# Side-chain changes in a nanobody directed at a DUF3006 protein

The binding site on this target, a DUF3006 domain-containing protein from Tissierellia, posed two chemical problems at once. A helical stretch exposed aliphatic and aromatic side chains that a partner could bury, while neighbouring strands and a loop presented charges and backbone groups that would need hydrogen-bond partners if shielded from water.

Target sequence: MRGIIDRFEGNKVLLEVGKEGILIFDKELFPKNVKEGDVVEYIDGSFVVDEKETKERNQYINNLFKSLIDKEK

Starting nanobody (VHH): QVQLVESGGGLVQPGGSLRLSCAASGFTSNIYVMGWFRQDPGKEREFVAALESVEGRTAYADSVKGRFTISRDNAKNTLYLQMNNPKPEDTAVYYCARYNVYSSGGTYSAFDYWGQGTQVTVSS

The two are predicted to dock like this:
């Protein structure tokens, strides 16, 4: 299972899985330094950060902003 | 059922101000890019401003920089466009748009959701 960390509420992590789906997990299942927007994958009983996919998503957003600005010119 | 509804349009005098609102309903995610676009009759739709949710980064078209401000209120699920010192060339229908940033097998898309628009008219 793979998802994006949507937000934190107390000791819970709200994880966006698929289109418009939110699942709720205990914070204990995640690495200590996770943040909103991190892509995570459930492996062997806990979540790990998918750093490659996290980076690709951030790059996509940066490219989207550049494309919006460049079309202005 | 997801929905974007713009409001706050109307007639404004040059040098005045107007604030547009975009109420988002039915969205469960706080990870997004949202923006304002505008269209004059007979012209292509043009970018005005955008905001991404994670870091709060913003971008503006050169034509509105320093005059318009995009902002949000996550508690109200509402996006705003503050239009200061509007000019007659800012007259247009303004559209709110949203892109949800979430995993679905590695596919990325441009703005998927659009509102119906709100008319802004800057008197000449």

All structures and binding effects described here were computed, and none was measured. Residues are numbered sequentially along each chain, without an antibody numbering scheme, and every change refers to the binder.

In the starting model, binder V33, F37, F47, A50 and A59 covered a hydrophobic patch formed by target I61, L64, F65, L68 and I69. CDR1 met target D6 and E16, and CDR3 reached from target I4 and K19 across to Y60 and L68.

## Trial 1: S29R

S29R was predicted to improve binding over the starting design. In CDR1, serine had hydrogen-bonded to target D6 and E16. Arginine lay along target E16, formed a salt bridge with it and reached the backbone of target G18, while binder T28 and S103 gained hydrogen bonds. A long cationic side chain probably suited this spot because it could satisfy both a carboxylate and the adjoining loop. The change was carried forward.

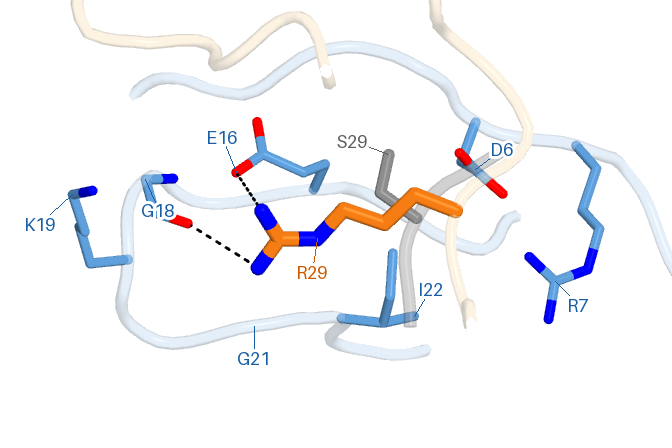
S29R is shown with the old side chain in gray, the new one in orange and target residues, including D6, E16 and G18, in blue. The close-ups each come from a single predicted structure, whose polar contacts are dashed; the text counts only contacts that most of the models share.

## Trial 2: S109G+F111L+D112E

With S109G+F111L+D112E, the modelled interaction was about as strong as in the best design so far. All three positions lie in CDR3. G109 only grazed target Y60, and position 112 had no lasting contact in either form. F111 had rested against target L68, whereas leucine brushed target K19. Binder Y99 gained contact with target L64 and L68, perhaps compensating. The set was not kept.

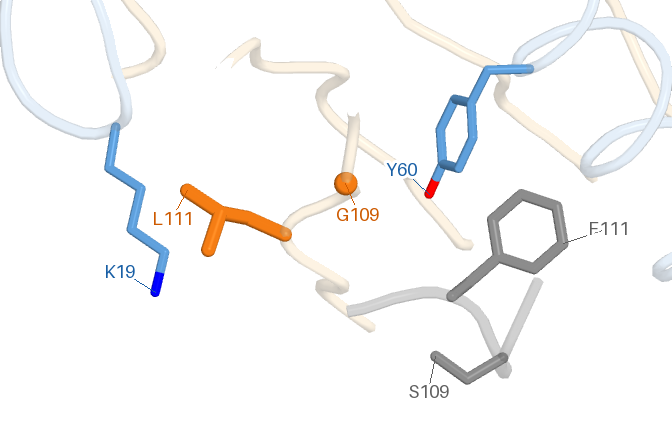
F111L and S109G appear near target K19 and Y60, with the old binder superposed on the new pose.

## Trial 3: N30K+R57L+Y99L

N30K+R57L+Y99L was inferior by the score and was discarded. In CDR1, K30 preserved the backbone hydrogen bond to target D6 and added contact with target R7. However, the CDR2 leucine could not reproduce the hydrogen bond from binder R57 to target N62, and L99 in CDR3 barely reached target Y60, against which tyrosine had packed. Either loss could have contributed.

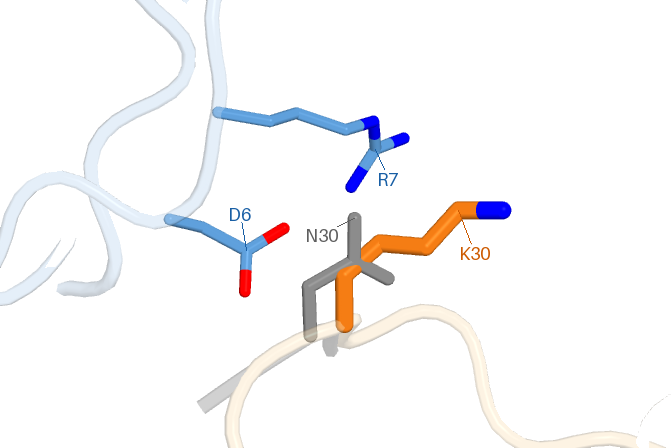
N30K is drawn beside target D6 and R7.

## Trial 4: S103Y+Y108H+S109G

The modelled interaction became stronger with S103Y+Y108H+S109G. In CDR3, S103 had touched target G3 and I4 and made several hydrogen bonds involving backbone groups. Tyrosine spread further, over target R2, V39 and E53, hydrogen-bonded to that glutamate and paired its backbone with target G18. H108 made less contact with target Y60 than tyrosine had, but G109 gained a backbone bond to it, and binder T107 settled against target R57 and Y60.

The broad footprint of Y103 was a plausible source of the gain, although no change was isolated. All three were carried forward.

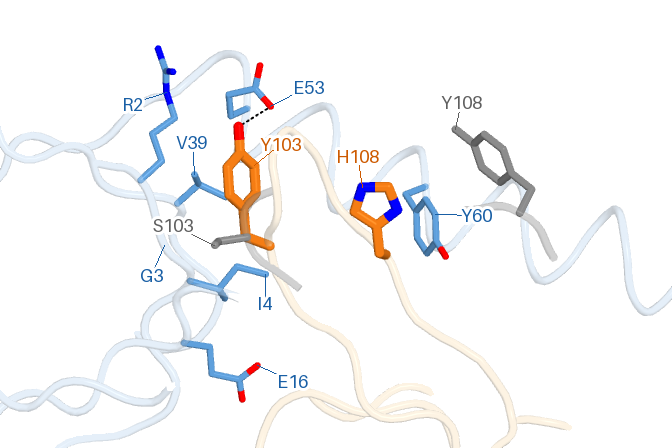
S103Y and Y108H are shown among target R2, I4, V39, E53 and Y60.

## Trial 5: R29S+Y102T+Y103S

R29S+Y102T+Y103S was predicted to impair binding. Serine at CDR1 position 29 bonded to target D6 but gave up the salt bridge with target E16. In CDR3, S103 made hydrogen bonds to target E16 and G18 without reaching R2, V39 or E53, and T102 left target G18 and K19 for E16. The new polar contacts apparently did not make up for three larger side chains, and the variant was set aside.

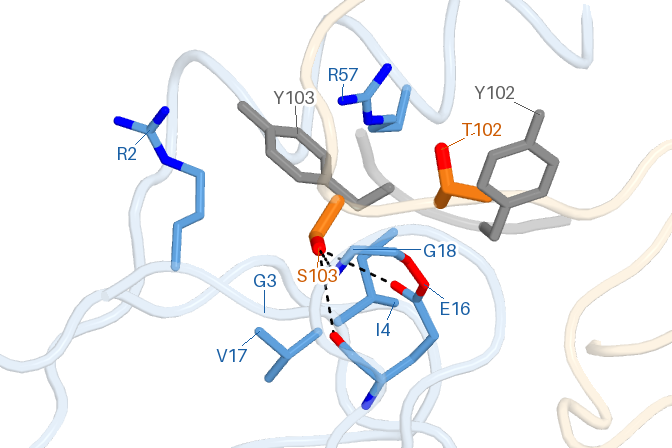
Y103S and Y102T are drawn with target I4, E16, G18 and R57.

## Trial 6: D112E

D112E weakened the modelled interaction and was not retained. Aspartate in CDR3 had only skimmed target K19, whereas the longer glutamate formed a salt bridge with it. Meanwhile, binder Y102 lost contact with target G18, and binder F47 with target I69. Exposed salt bridges often contribute little because water competes for both charges, so this one may not have offset the lost packing.

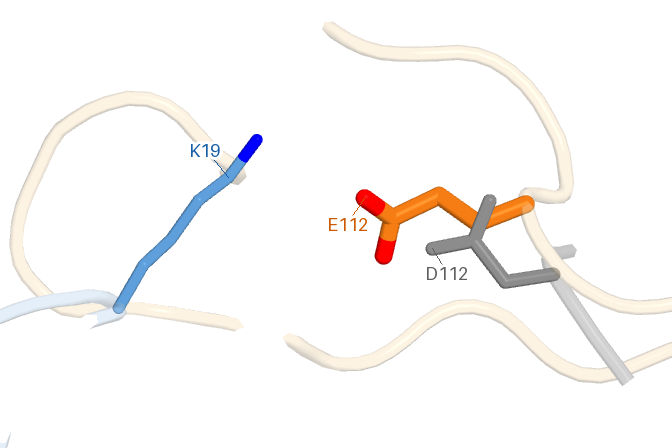
D112E is shown next to target K19.

## Trial 7: V101I+Y102L

By the score, V101I+Y102L was inferior to the best design so far, which stayed in place. The larger isoleucine in CDR3 turned a marginal contact with target I61 into close packing. L102, however, moved from target G18 and K19 to E16, and binder Y99 lost its hydrogen bond to target Y60 and its contact with target L64. Any benefit from isoleucine could not be separated from these losses.

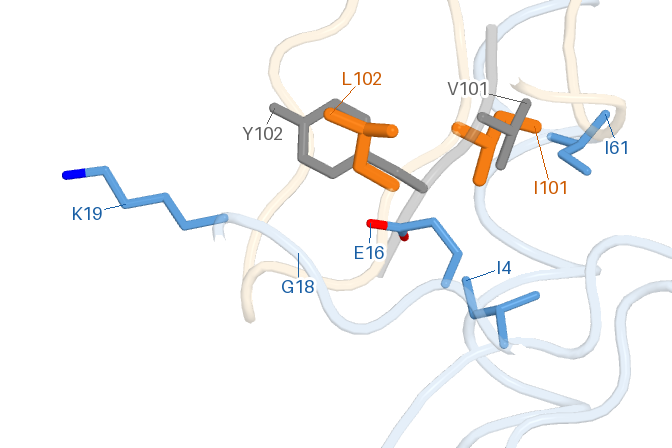
Y102L and V101I are shown with target E16, G18, K19 and I61.

## Trial 8: T107R

T107R was predicted to impair binding and was dropped. The CDR3 threonine had fitted against target R57 and Y60, while arginine found no stable partner, and binder G109 lost its backbone bond to target Y60. Giving up a compact contact without a replacement was the likely cost.

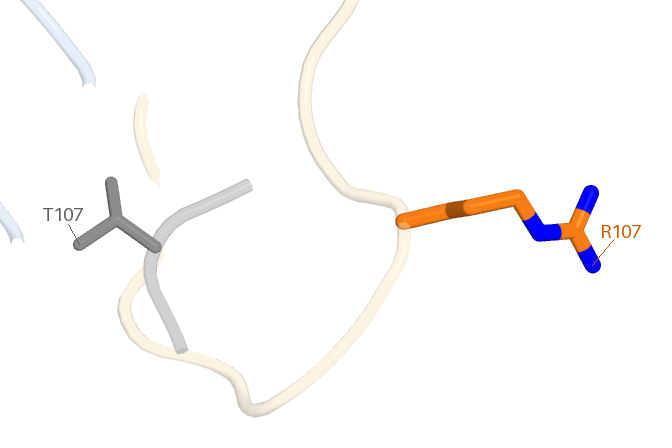
T107R is shown with the old binder superposed on the new pose and no target residue close enough to draw.

## Trial 9: E55G

E55G left predicted binding essentially unchanged. This CDR2 glutamate had made only glancing contact with target N58, and glycine made none that persisted. Nearby, binder E52 exchanged packing against target F65 for a salt bridge with target R57. The side chain at 55 seemed dispensable, but the change was not adopted.

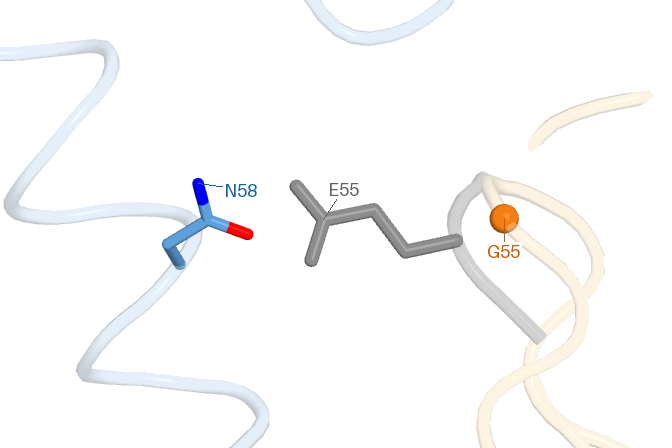
E55G is drawn near target N58.

## Trial 10: Y102S

The modelled interaction became much weaker with Y102S, which was rejected. Tyrosine had lain against target G18 and K19. Serine instead hydrogen-bonded to target E16 and, through its backbone, to target R57. Binder Y103 also lost its bonds to target G18 and E53, suggesting that the large residue at 102 both covered the target loop and positioned its neighbour.

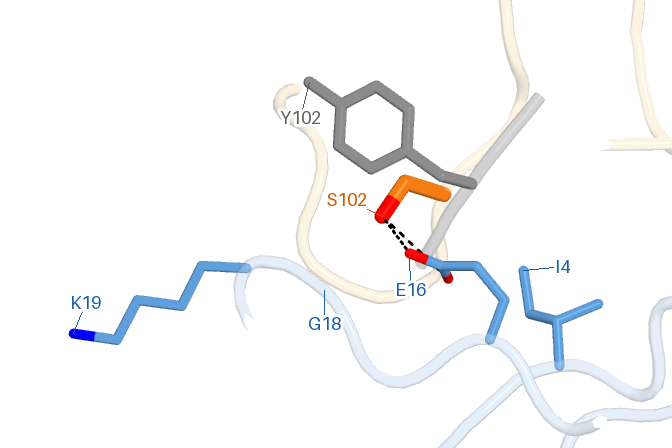
Y102S is shown with target I4, E16, G18 and K19.

## Trial 11: Y102L+H108Y+F111Y

Y102L+H108Y+F111Y proved inferior by the score. Within CDR3, Y108 did far more than histidine had, hydrogen-bonding to target E53 and lying across target E56, R57 and Y60. Yet L102 abandoned target G18 and K19, and Y111 lost the contact that phenylalanine had made with target L68. Those two losses may have outweighed the gain, and none of the changes was kept.

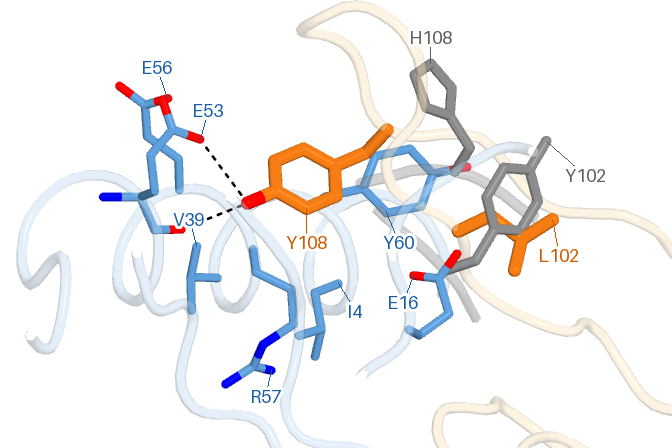
H108Y and Y102L are drawn with target E16, E53, E56, R57 and Y60.

## Trial 12: T107E

T107E gave a weaker modelled interaction and was not carried forward. Although opposite in charge to target R57, glutamate formed no lasting contact, forfeiting the packing of threonine against target R57 and Y60. Both charges had now scored worse as single changes here, which pointed to lost fit rather than the sign of the charge.

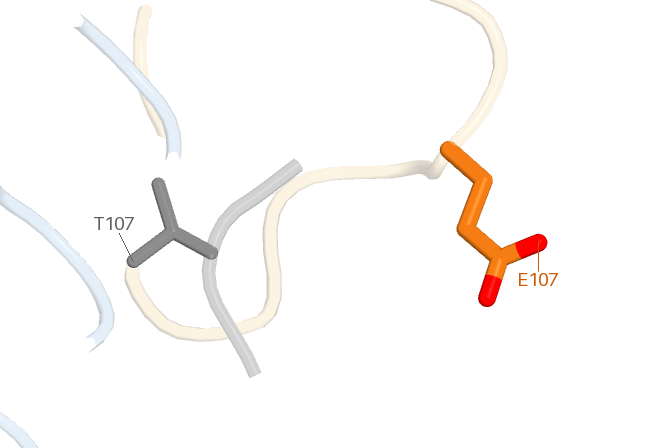
T107E appears with the old binder superposed on the new pose and no target residue within drawing range.

## Trial 13: G109R

G109R was predicted to impair binding severely and was discarded. The glycine backbone in CDR3 had hydrogen-bonded to target Y60, whereas arginine only brushed target Y60, L64 and S67. Binder Y99 lost its own bond to target Y60, and binder Y102 left target G18 and K19. A bulky side chain at this point probably disturbed the placement of the wider loop.

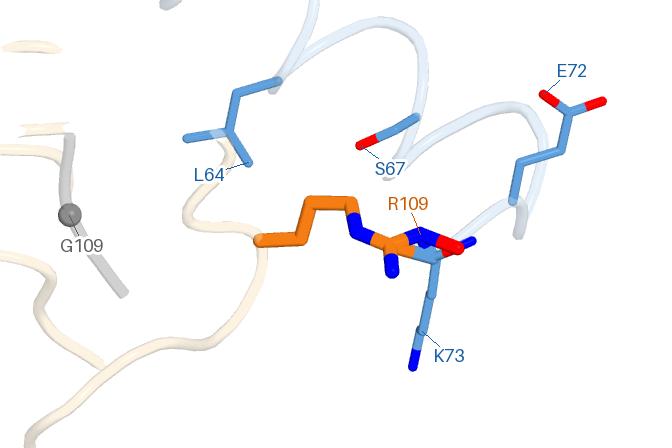
G109R is shown near target L64, S67, E72 and K73, with the old binder superposed on the new pose.

## Trial 14: I31L

With I31L, the modelled interaction weakened, so isoleucine was retained. Leucine in CDR1 kept the contact with target D6, added a backbone bond to it and reached target I4. In CDR3, however, Y102 and Y103 lost interactions with target G18, and Y103 lost packing against target E53. The different branching may have improved the local fit at the expense of the adjacent loop.

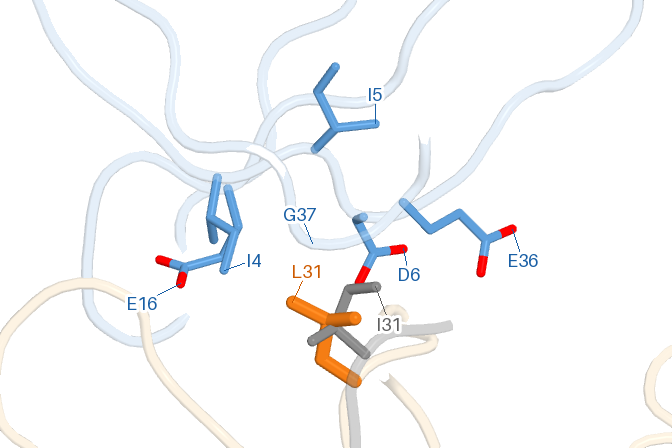
I31L is drawn with target I4, I5, D6 and E16.

## Trial 15: Y102F

Y102F was inferior by the score and was not kept. Without the hydroxyl, the ring no longer rested on target K19 and only grazed target I4, G18 and R57. Binder Y103 lost its backbone pairing with target G18, and binder T107 left target R57 and Y60. An aromatic ring alone thus seemed insufficient, although no hydrogen bond from the tyrosine hydroxyl was seen that would explain why.

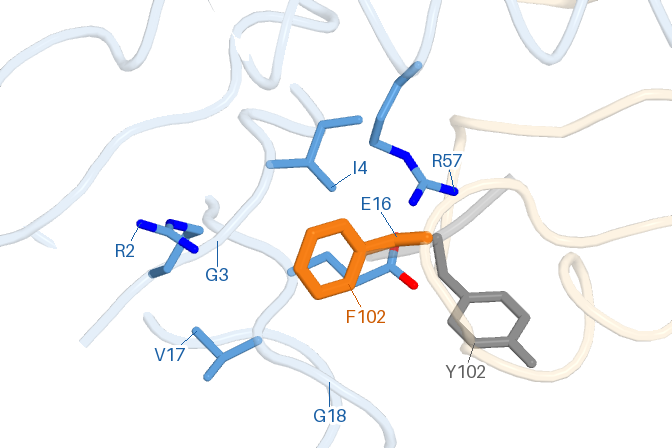
Y102F is shown among target I4, E16, G18 and R57.

## Trial 16: T107R+F111L

T107R+F111L was predicted to improve binding, and both changes were kept. R107 again made no lasting contact, while L111 moved from the position of phenylalanine against target L68 to lie along target K19 and E20. CDR1 gained hydrogen bonds from R29 to the backbone of target G21, and from the backbones of N30 and I31 to target E16, although binder Y99 lost target Y60.

Because T107R alone had scored worse, F111L made the difference in this background, perhaps by letting the binder settle against the target loop. It had brought no net gain with different companions in trial 2, so the benefit may have depended on context.

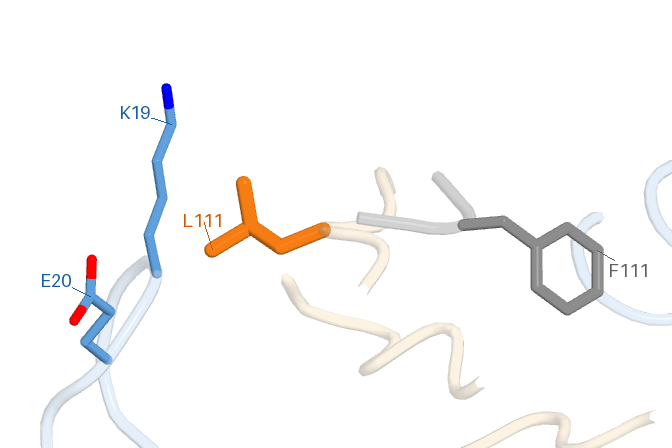
F111L is drawn beside target K19 and E20, with the old binder superposed on the new pose.

## Final design: S29R+S103Y+T107R+Y108H+S109G+F111L

The design from trial 16 was the best overall. It was far superior to the starting design by the score, and its interface was predicted with confidence.

Final sequence: QVQLVESGGGLVQPGGSLRLSCAASGFTRNIYVMGWFRQDPGKEREFVAALESVEGRTAYADSVKGRFTISRDNAKNTLYLQMNNPKPEDTAVYYCARYNVYYSGGRHGALDYWGQGTQVTVSS

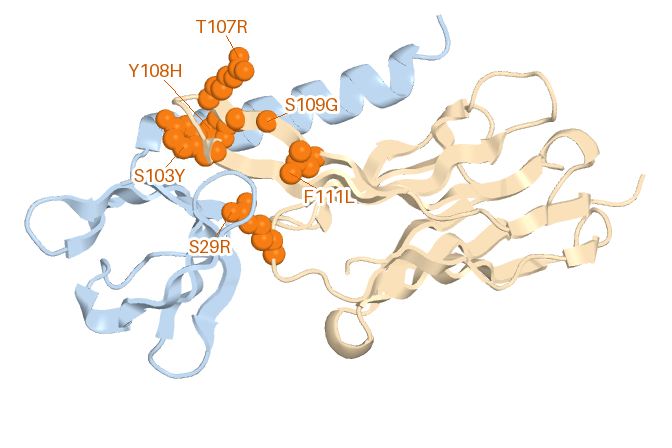
The whole final complex is shown with the target in pale blue, the binder in pale orange and side chains that differ from the start as orange spheres.

## What the predictions favored

The predicted interface rested on hydrophobic cover for target L64, F65, L68 and I69, supplied by binder V33, F37, F47, A50 and Y99. At the polar end of the site, the predictions favored arginine at 29, which paired with target E16 and bonded to the backbone from target V17 to G21, and isoleucine over leucine at 31.

In CDR3, they favored tyrosine at 102 against target K19, and leucine at 111 beside target K19 and E20 when R107 was present. Tyrosine at 103, spanning target R2, I4 and E53, was favored as a group with H108 and G109 near target Y60.

The predictions argued against replacing Y102, even with phenylalanine, against a bulky arginine at 109, and against charging position 107 as a lone change. They also disfavored local gains, such as the salt bridge from E112, when these came with lost contacts elsewhere, particularly between CDR3 and the target loop at G18 and K19.